Mutational analysis of a minibinder against the ascorbate-specific PTS system EIIA component

The target was the ascorbate-specific PTS system EIIA component from Mycoplasmoidales.

Target sequence: MTSNDLIAFHKGNISWQESIRLAVSLLVKNNIAESGLADEIIKSTLKYGPYYVIAEKVALAHTAVCEYNKKPGMSLVIFENAIKFSENQKHEVNLLFCMSAIDSDSHMGILQKFANTLSQKDIVSKILNESDKTKIYEIFKGLI

Starting minibinder sequence: GVKKIKEEIWTFFSLKHDGKEVAAFVRDGRANVHVKTDKGLKEVPLKNITDEEIEKILRDNEGDIDKILEIVEKLAQ

Backbone model:
């Protein structure tokens, strides 16, 4: 595993379902999750709506801990063209994080660290304007 | 006690008590509340709720996270 395998840049338009599959695929490549996690997240999204869209540009895709979570971890896909998670423009996303948690403690720990990191000044614009994956990894210090 | 991260368009709350825990993201009249109890982790999405309302629930019940879960599950119905 290299430090750059959990972050991807994506150009073009894709559906929100395919965006989830892409973000999960990075976790699968790194043995953090199995591909069934994408189907679980999509099912949860269809049932409850896109509850994990935290800001207009930011989502933390996840579902309840399931058999497809192998290690705690997170991926990030950075979309040039915003992903539309619903007809509501407030659900448009350029930074799609996807988390894997293996138990309640890892789940809650990731949420706390994510909130702390996302609260840094201008963090969303800083990431969107950064082309060097290594610098993006440094921002997330062990989350990614 | 209840910890709060207030951002321009979202708020995050966390609370730990007696090995139980709450974490919640609140934005645009919606909340996503995560509750760890002895029975495991539950995630409760809520509509039509403000960060002030979530804060009040947490602060009024910070010694009883099982009660917090009961309250948010009823609100989700």
């Amino acid at each position: 595993m290299t430090s750059n395998d959990l972050i991807a840049f994506h150009k073009g338009n894709i559906s929100w379902q395919e965006s989830i599959r892409l973000a999960v695929s990075l976790l699968v490549k790194n043995n953090i999750a199995e591909s069934g996690l994408a189907d679980e997240i999509i099912k949860s999204t269809l049932k409850y709506g896109p509850y994990y869209v935290i800001a207009e540009k930011v989502a933390l895709a996840h579902t309840a801990v399931c058999e497809y979570n192998k290690k705690p971890g997170m991926s990030l896909v950075i979309f040039e063209n915003a992903i539309k998670f619903s007809e509501n423009q407030k659900h448009e996303v350029n930074l799609l994080f996807c988390m894997s948690a293996i138990d309640s403690d890892s789940h809650m720990g990731i949420l706390q660290k994510f909130a702390n990191t996302l609260s840094q000044k201008d963090i969303v614009s800083k990431i969107l304007n950064e082309s060097d994956k290594t610098k993006i990894y440094e921002i997330f210090k062990g989350l990614i | 006690g209840v910890k709060k991260i207030k951002e321009e368009i979202w708020t995050f709350f966390s609370l730990k008590h007696d090995g139980k825990e709450v974490a919640a993201f609140v934005r645009d009249g919606r909340a996503n509340v995560h509750v760890k109890t002895d029975k495991g982790l539950k995630e409760v999405p809520l509509k039509n709720i403000t960060d002030e309302e979530i804060e009040k629930i947490l602060r009024d019940n910070e010694g009883d996270i099982d009660k917090i879960l009961e309250i948010v599950e009823k609100l989700a119905q």

All structures and binding outcomes described here were computed, and none was measured experimentally.

1. The F12I variant scored far below the starting design, which remained the incumbent. Binder Phe12, on the second strand, had rested against helical Gln112 and Ala115 of the target. The mutant could not be placed reliably, so its contacts offered no explanation, but a branched aliphatic side chain may be a poor substitute for a flat ring on this surface.

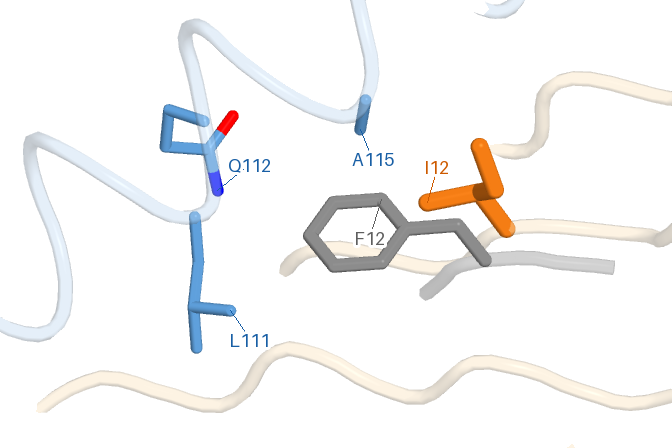
F12I is shown near target Leu111, Gln112 and Ala115, with the old side chain gray, the new one orange and target residues blue. Dashes in these pictures mark polar contacts in a single prediction; only those that persist from model to model count as bonds in the text.

2. With E43P, the modelled interface deteriorated sharply. Glu43, on the binder's fifth strand, had touched target Tyr51 and hydrogen-bonded to His62, whereas proline reached only Ala64. Binder His34 took up a bond to His62, and binder Glu21 lay close to the like-charged target Asp105. The lost carboxylate probably mattered, and proline, lacking an amide hydrogen, may also have disturbed the strand.

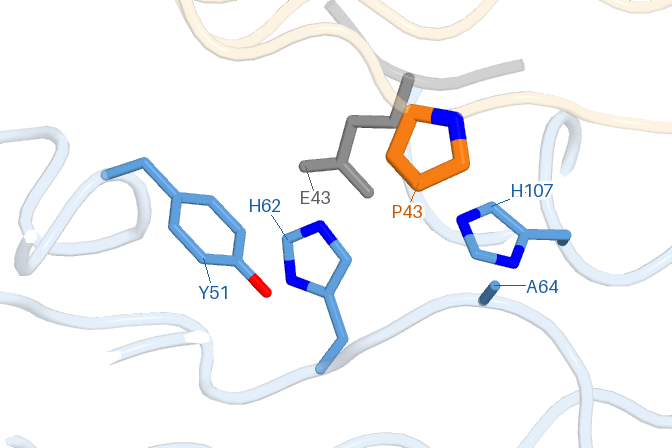
E43P is shown with target Tyr51, His62, Ala64 and His107.

3. F25V was strongly disfavored by the calculation. On the binder's third strand, Phe25 had spanned target Ile54 in a loop and Ala115 in a helix, but valine reached only Ile54. Binder Arg27 gained a hydrogen bond to the target's Val53 backbone while losing Ala55, and binder Asp28 no longer lay against target Lys90. Valine was probably too short to fill this hydrophobic space.

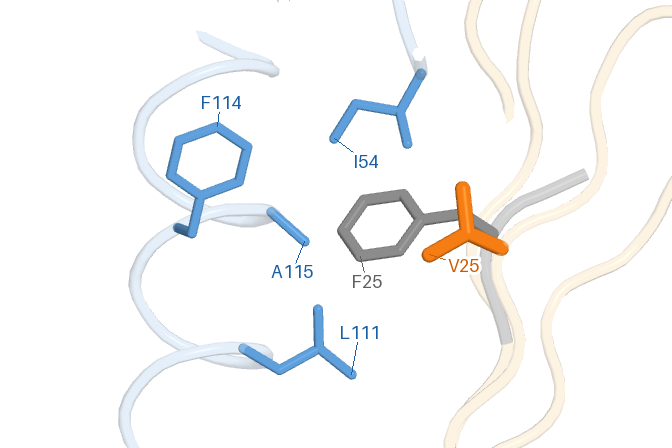
F25V is shown with target Ile54, Leu111, Phe114 and Ala115.

4. I9R was expected to enhance affinity and became the incumbent. Ile9, in a binder loop, had leaned on target Ala55, while arginine merely grazed Glu56. Binder Arg27 again bonded to the Val53 backbone. These contacts did not clearly account for the gain, although a polar side chain may suit a position beside a charged target residue better than isoleucine does.

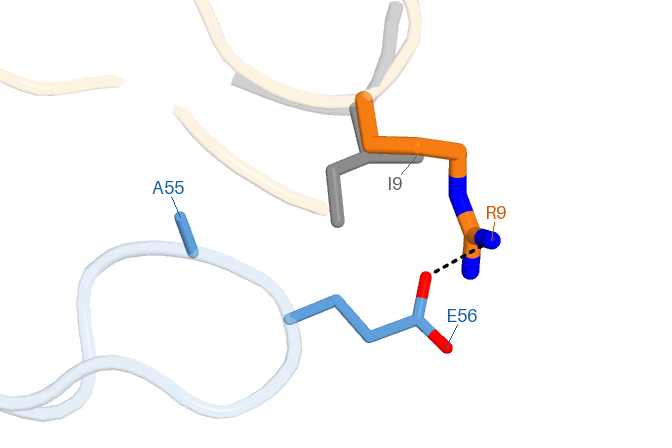
I9R is shown beside target Ala55 and Glu56.

5. The predicted effect of R27Y was positive, and the mutation was carried forward. Arg27, on the binder's third strand, had contacted target Ile54, Ala55 and Lys90 and hydrogen-bonded to the backbones of Val53 and Lys90. Tyrosine kept the Lys90 bond and contact while lying along the whole loop segment from Val53 to Glu56. Binder Phe25 also reached target Phe114 and binder Asp28 bonded to Asn88, though binder Ala23 lost Met108. A broad ring plausibly covered this loop better than a flexible cation beside Lys90.

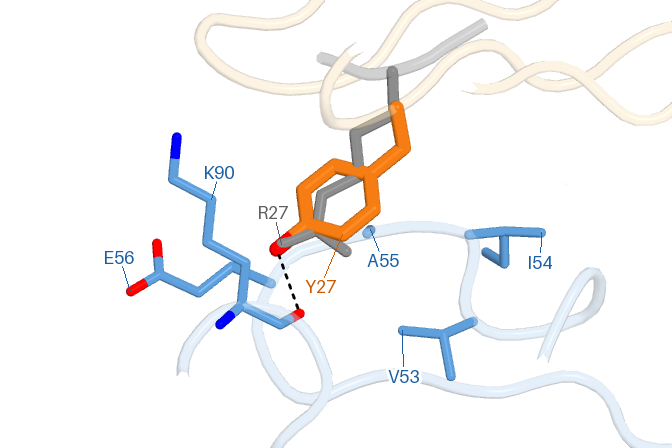
R27Y is shown with target Val53, Ile54, Ala55, Glu56 and Lys90.

6. D28H/L41Y was expected to reduce affinity and was discarded. In a binder loop, His28 kept aspartate's hydrogen bond to target Asn88 and its contact with Lys90, but lost the salt bridge to that lysine. On the fifth strand, Tyr41 retained leucine's contacts with target Ser104, His107 and Met108 and added a hydrogen bond to His107. The missing charge pair was a plausible cause, but the two mutations were not tested separately.

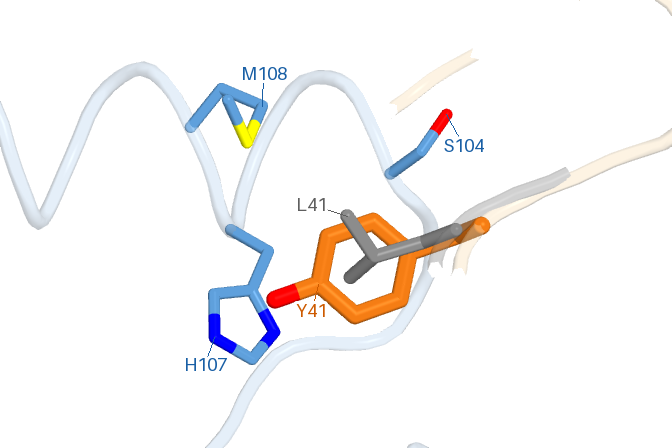
L41Y is shown against target Ser104, His107 and Met108.

7. R9K scored level with the incumbent and was not kept. In the incumbent's model, which now included Tyr27, binder Arg9 formed a salt bridge with target Glu56. Lysine formed the same bridge, so the two cations appeared interchangeable in this loop.

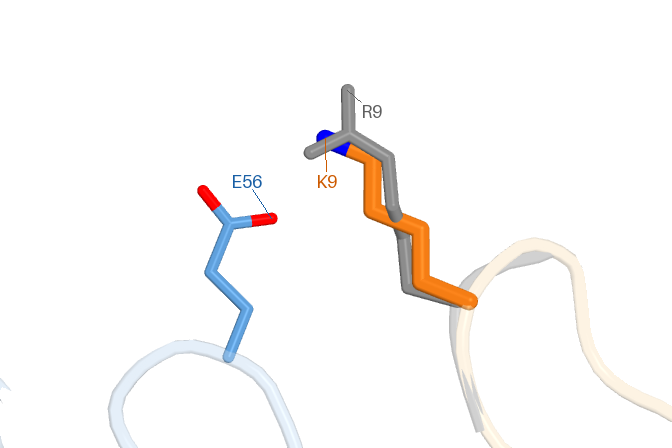
R9K is shown beside target Glu56.

8. L41V left the predicted affinity essentially unchanged, and leucine stayed. Valine met the same helical target residues, Ser104, His107 and Met108, and binder Lys36 gained contact with Met108. A shorter aliphatic side chain apparently sufficed here.

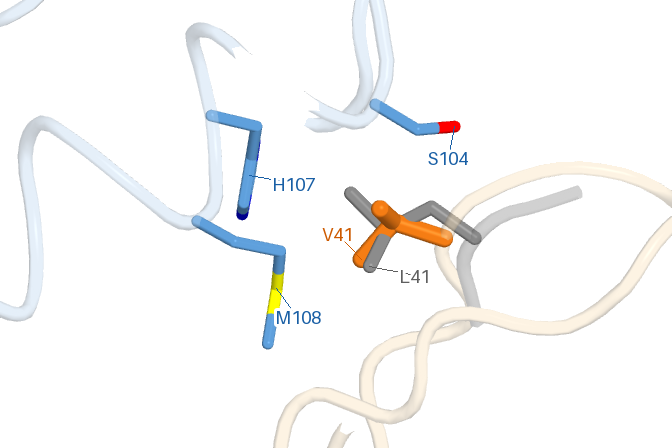
L41V is shown against target Ser104, His107 and Met108.

9. The H34W variant scored below the incumbent and was set aside. His34, on the binder's fourth strand, had hydrogen-bonded to target His107 and touched Met108 and Leu111. Tryptophan contacted all of them but made no hydrogen bond. Either the lost bond or the bulk of the indole against the target helix could have been responsible.

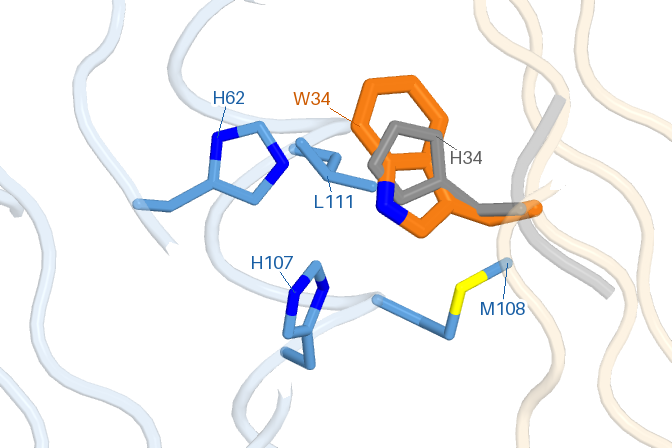
H34W is shown with target His62, His107, Met108 and Leu111.

10. R9D/H34S was favored by the calculation and became the incumbent. Binder Asp9 replaced the salt bridge to target Glu56 with a hydrogen bond to its backbone, despite the nearby like charge. Binder Ser34 kept only Met108, giving up Leu111 and the bond to His107. Elsewhere, binder Ala23 settled against target Met108 and Leu111 and binder Trp10 against Ala115, while Phe25 lost Phe114. This variant alone could not apportion credit, but a small residue at position 34 may have let the sheet approach the helix. It also suggested that tryptophan had suffered more from bulk than from the missing bond.

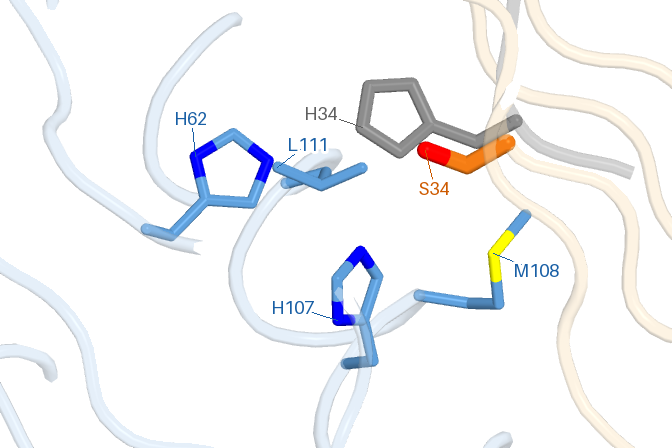
H34S is shown with target His62, His107, Met108 and Leu111.

11. The predicted effect of F12Y/K47R was neutral, and neither mutation was retained. Binder Tyr12 preserved phenylalanine's contacts with target Leu111, Gln112 and Ala115 and added a hydrogen bond to Gln112. On the fifth strand, Arg47 bonded to the backbone of target Tyr48, which lysine had only brushed. Binder Phe25 regained Phe114 and Glu43 shifted from His62 toward Ala64 and His107, but Ala23 lost Met108 and Leu111. The gains and losses may have cancelled.

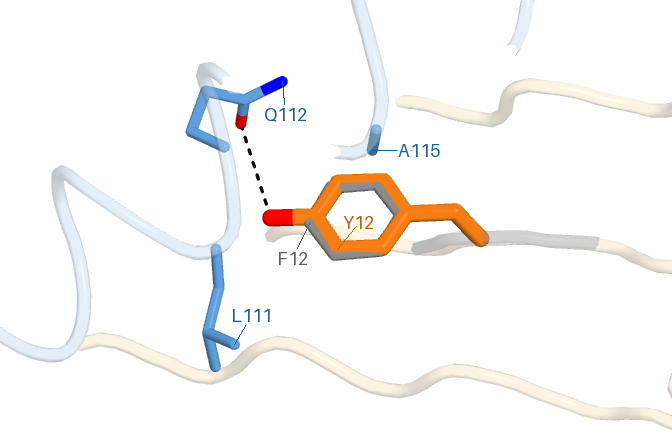
F12Y is shown with target Leu111, Gln112 and Ala115.

12. R30E was neither favored nor disfavored, so the incumbent stood. Arg30, on the binder's fourth strand, had rested on target His91. Glutamate hydrogen-bonded to that histidine and formed a salt bridge with Lys90. Meanwhile, binder Asp28 exchanged its bond to Asn88 for a backbone bond to Lys90, Phe25 gained Phe114, and Leu41 and Glu43 lost contact with Ala64 and His62, respectively. The complementary charge brought no net predicted benefit.

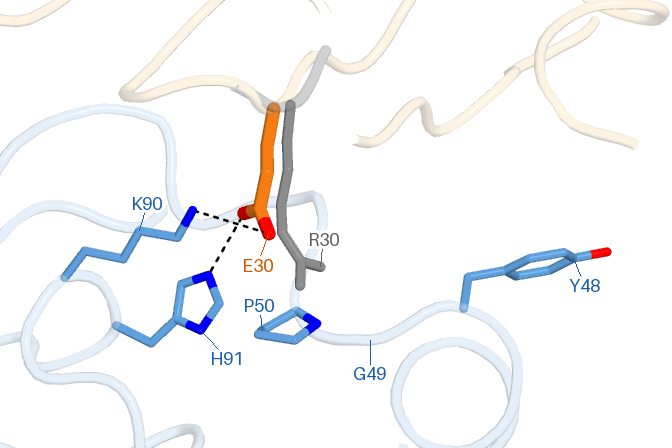
R30E is shown with target Tyr48, Gly49, Pro50, Lys90 and His91.

13. S14T/Y27F scored about the same as the incumbent and was not adopted. On the binder's second strand, Thr14 lost serine's hydrogen bond to target Gln112 and scarcely reached it. Binder Phe27 lost the bond to the Lys90 backbone but still covered Val53 through Glu56 and Lys90. Tolerance of both losses suggested that the ring at position 27 mattered more than its hydroxyl.

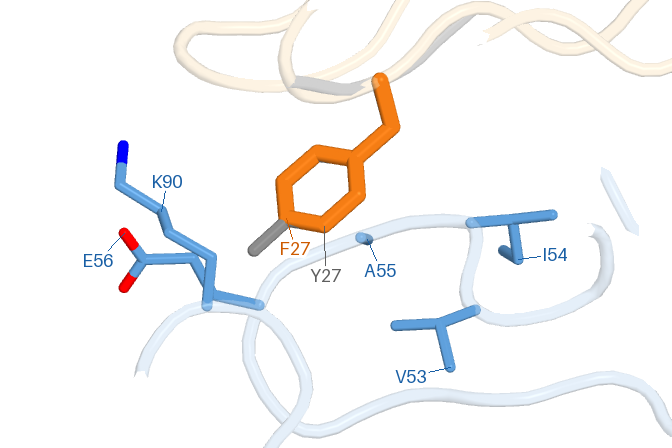
Y27F is shown with target Val53, Ile54, Ala55, Glu56 and Lys90.

14. With D9K, the modelled interface neither improved nor deteriorated, and aspartate was retained. Lysine restored the salt bridge to target Glu56 in place of the backbone hydrogen bond, while binder Trp10 lost Ala115. The sign of the charge thus seemed unimportant. Since lysine had also matched arginine in variant 7, the gain in variant 10 probably came mainly from H34S.

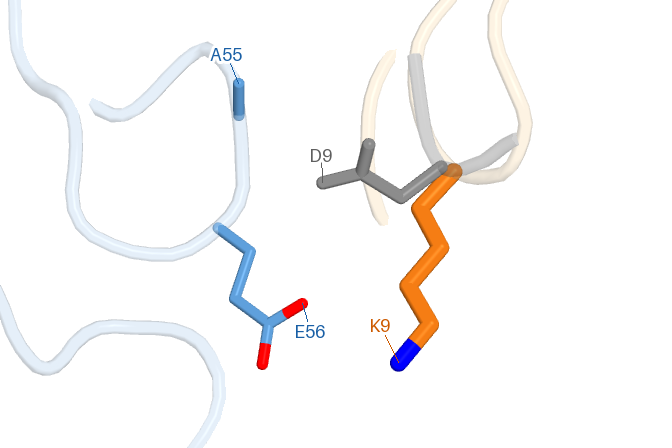
D9K is shown beside target Ala55 and Glu56.

15. E7D had no appreciable predicted effect and was not carried forward. Glu7, in a binder loop, had lain against helical Ser119 of the target, which the shorter aspartate only skimmed. That contact apparently contributed little.

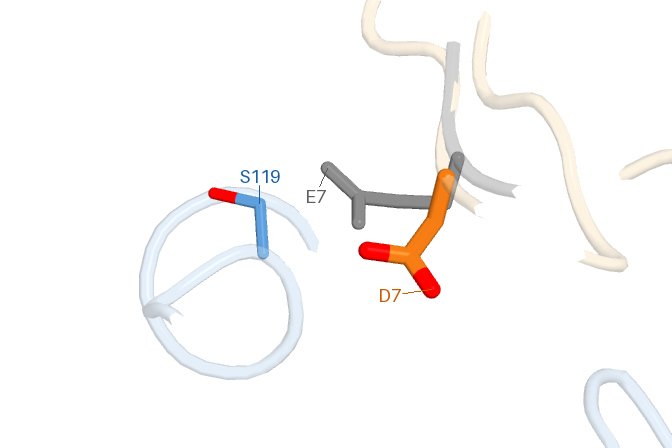
E7D is shown beside target Ser119.

16. N32F scored on a par with the incumbent, which remained in place. Asn32, on the binder's fourth strand, had made only glancing contact with target Tyr51 and His62. Phenylalanine engaged both, together with Tyr52, Ile54 and Leu111. Binder Phe25 also reached Phe114, and binder Arg30 and Ser34 bonded to the Tyr48 backbone and His107, respectively. The contacts did not explain why this fuller interface scored no higher.

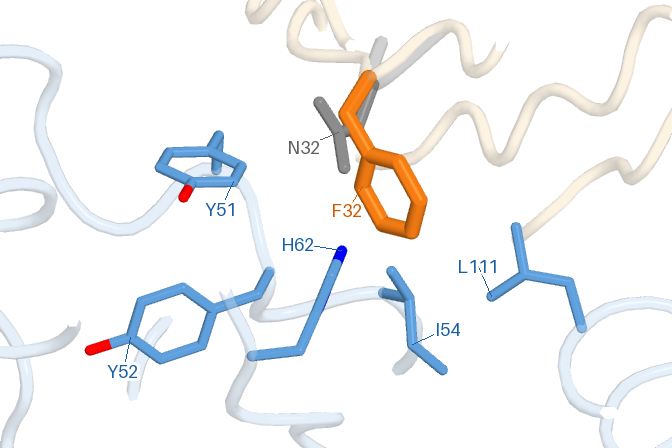
N32F is shown with target Tyr51, Tyr52, Ile54, His62 and Leu111.

17. For Y27S/N32E, the predicted effect was negative, and the pair was rejected. Binder Ser27 touched only target Ile54 and bonded to its backbone, abandoning the rest of the surface that tyrosine had covered. Binder Glu32 lay against target Tyr51 and His62 and hydrogen-bonded to the latter. Among other shifts, binder Arg30 and Glu43 gained hydrogen bonds, while Ala23 lost Leu111 and Asp28 no longer rested on Lys90. Removal of the ring would fit variants 5 and 13 as the cause, although Glu32 could not be excluded.

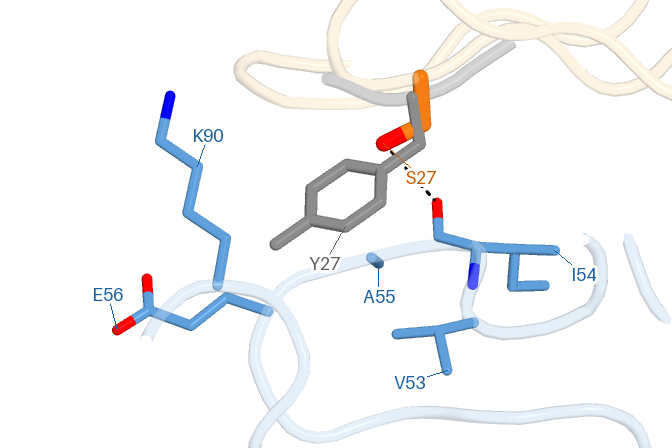
Y27S is shown with target Val53, Ile54, Ala55, Glu56 and Lys90.

18. F12Y alone was expected to leave affinity about the same and was not kept. As in variant 11, tyrosine maintained the contacts with target Leu111, Gln112 and Ala115 and bonded to Gln112, while binder Ala23 lost Leu111. Set beside the isoleucine of variant 1, this suggested that position 12 needed an aromatic ring and gained little from a hydroxyl.

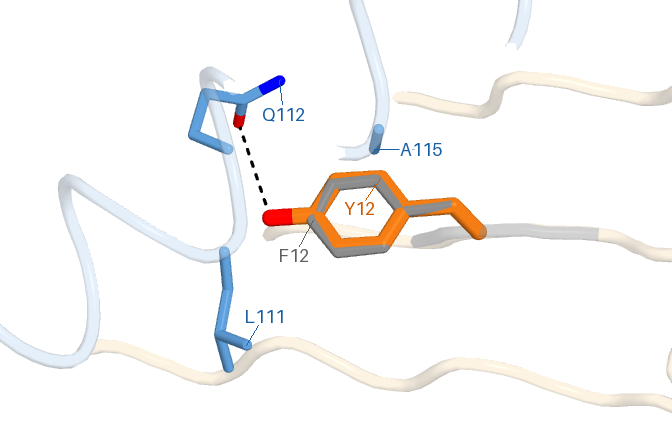
F12Y is shown on its own with target Leu111, Gln112 and Ala115.

Variant 10 was the best design overall. It differed from the start by I9D/R27Y/H34S, scored far above it, and had a confidently predicted interface.

Final minibinder sequence: GVKKIKEEDWTFFSLKHDGKEVAAFVYDGRANVSVKTDKGLKEVPLKNITDEEIEKILRDNEGDIDKILEIVEKLAQ

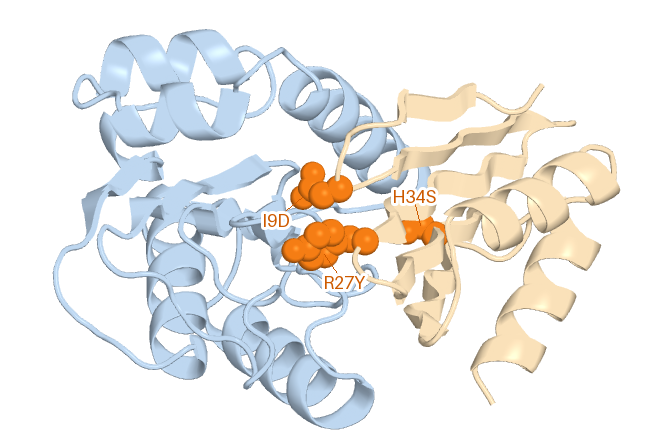
The whole final complex is shown with the target pale blue, the binder pale orange and the side chains that differ from the start as orange spheres.

Against this target, the predictions favored a binder sheet that presented aromatic rings to both a helix and a neighboring loop. Position 12 accepted phenylalanine or tyrosine against target Leu111, Gln112 and Ala115. Phe25 bridged Ile54 and that helix, and tyrosine or phenylalanine at position 27 covered Val53 through Glu56 and Lys90. Binder Trp10 contacted Ala55, Ala115, Leu118 and Ser119, but was never varied. Facing target Met108, the calculation appeared to prefer a small residue such as serine at position 34 and accepted leucine or valine at position 41.

Around these contacts, the predictions favored keeping binder Glu43 bonded to target His62 and His107 and, less certainly, Asp28 paired with Lys90. Position 9 took a charged side chain of either sign beside Glu56. The changes to avoid were isoleucine at 12, valine at 25, proline at 43, tryptophan at 34 and probably serine at 27. Additional hydrogen bonds, salt bridges or hydrophobic contacts from positions 12, 30, 32 and 47 did not raise the predicted affinity.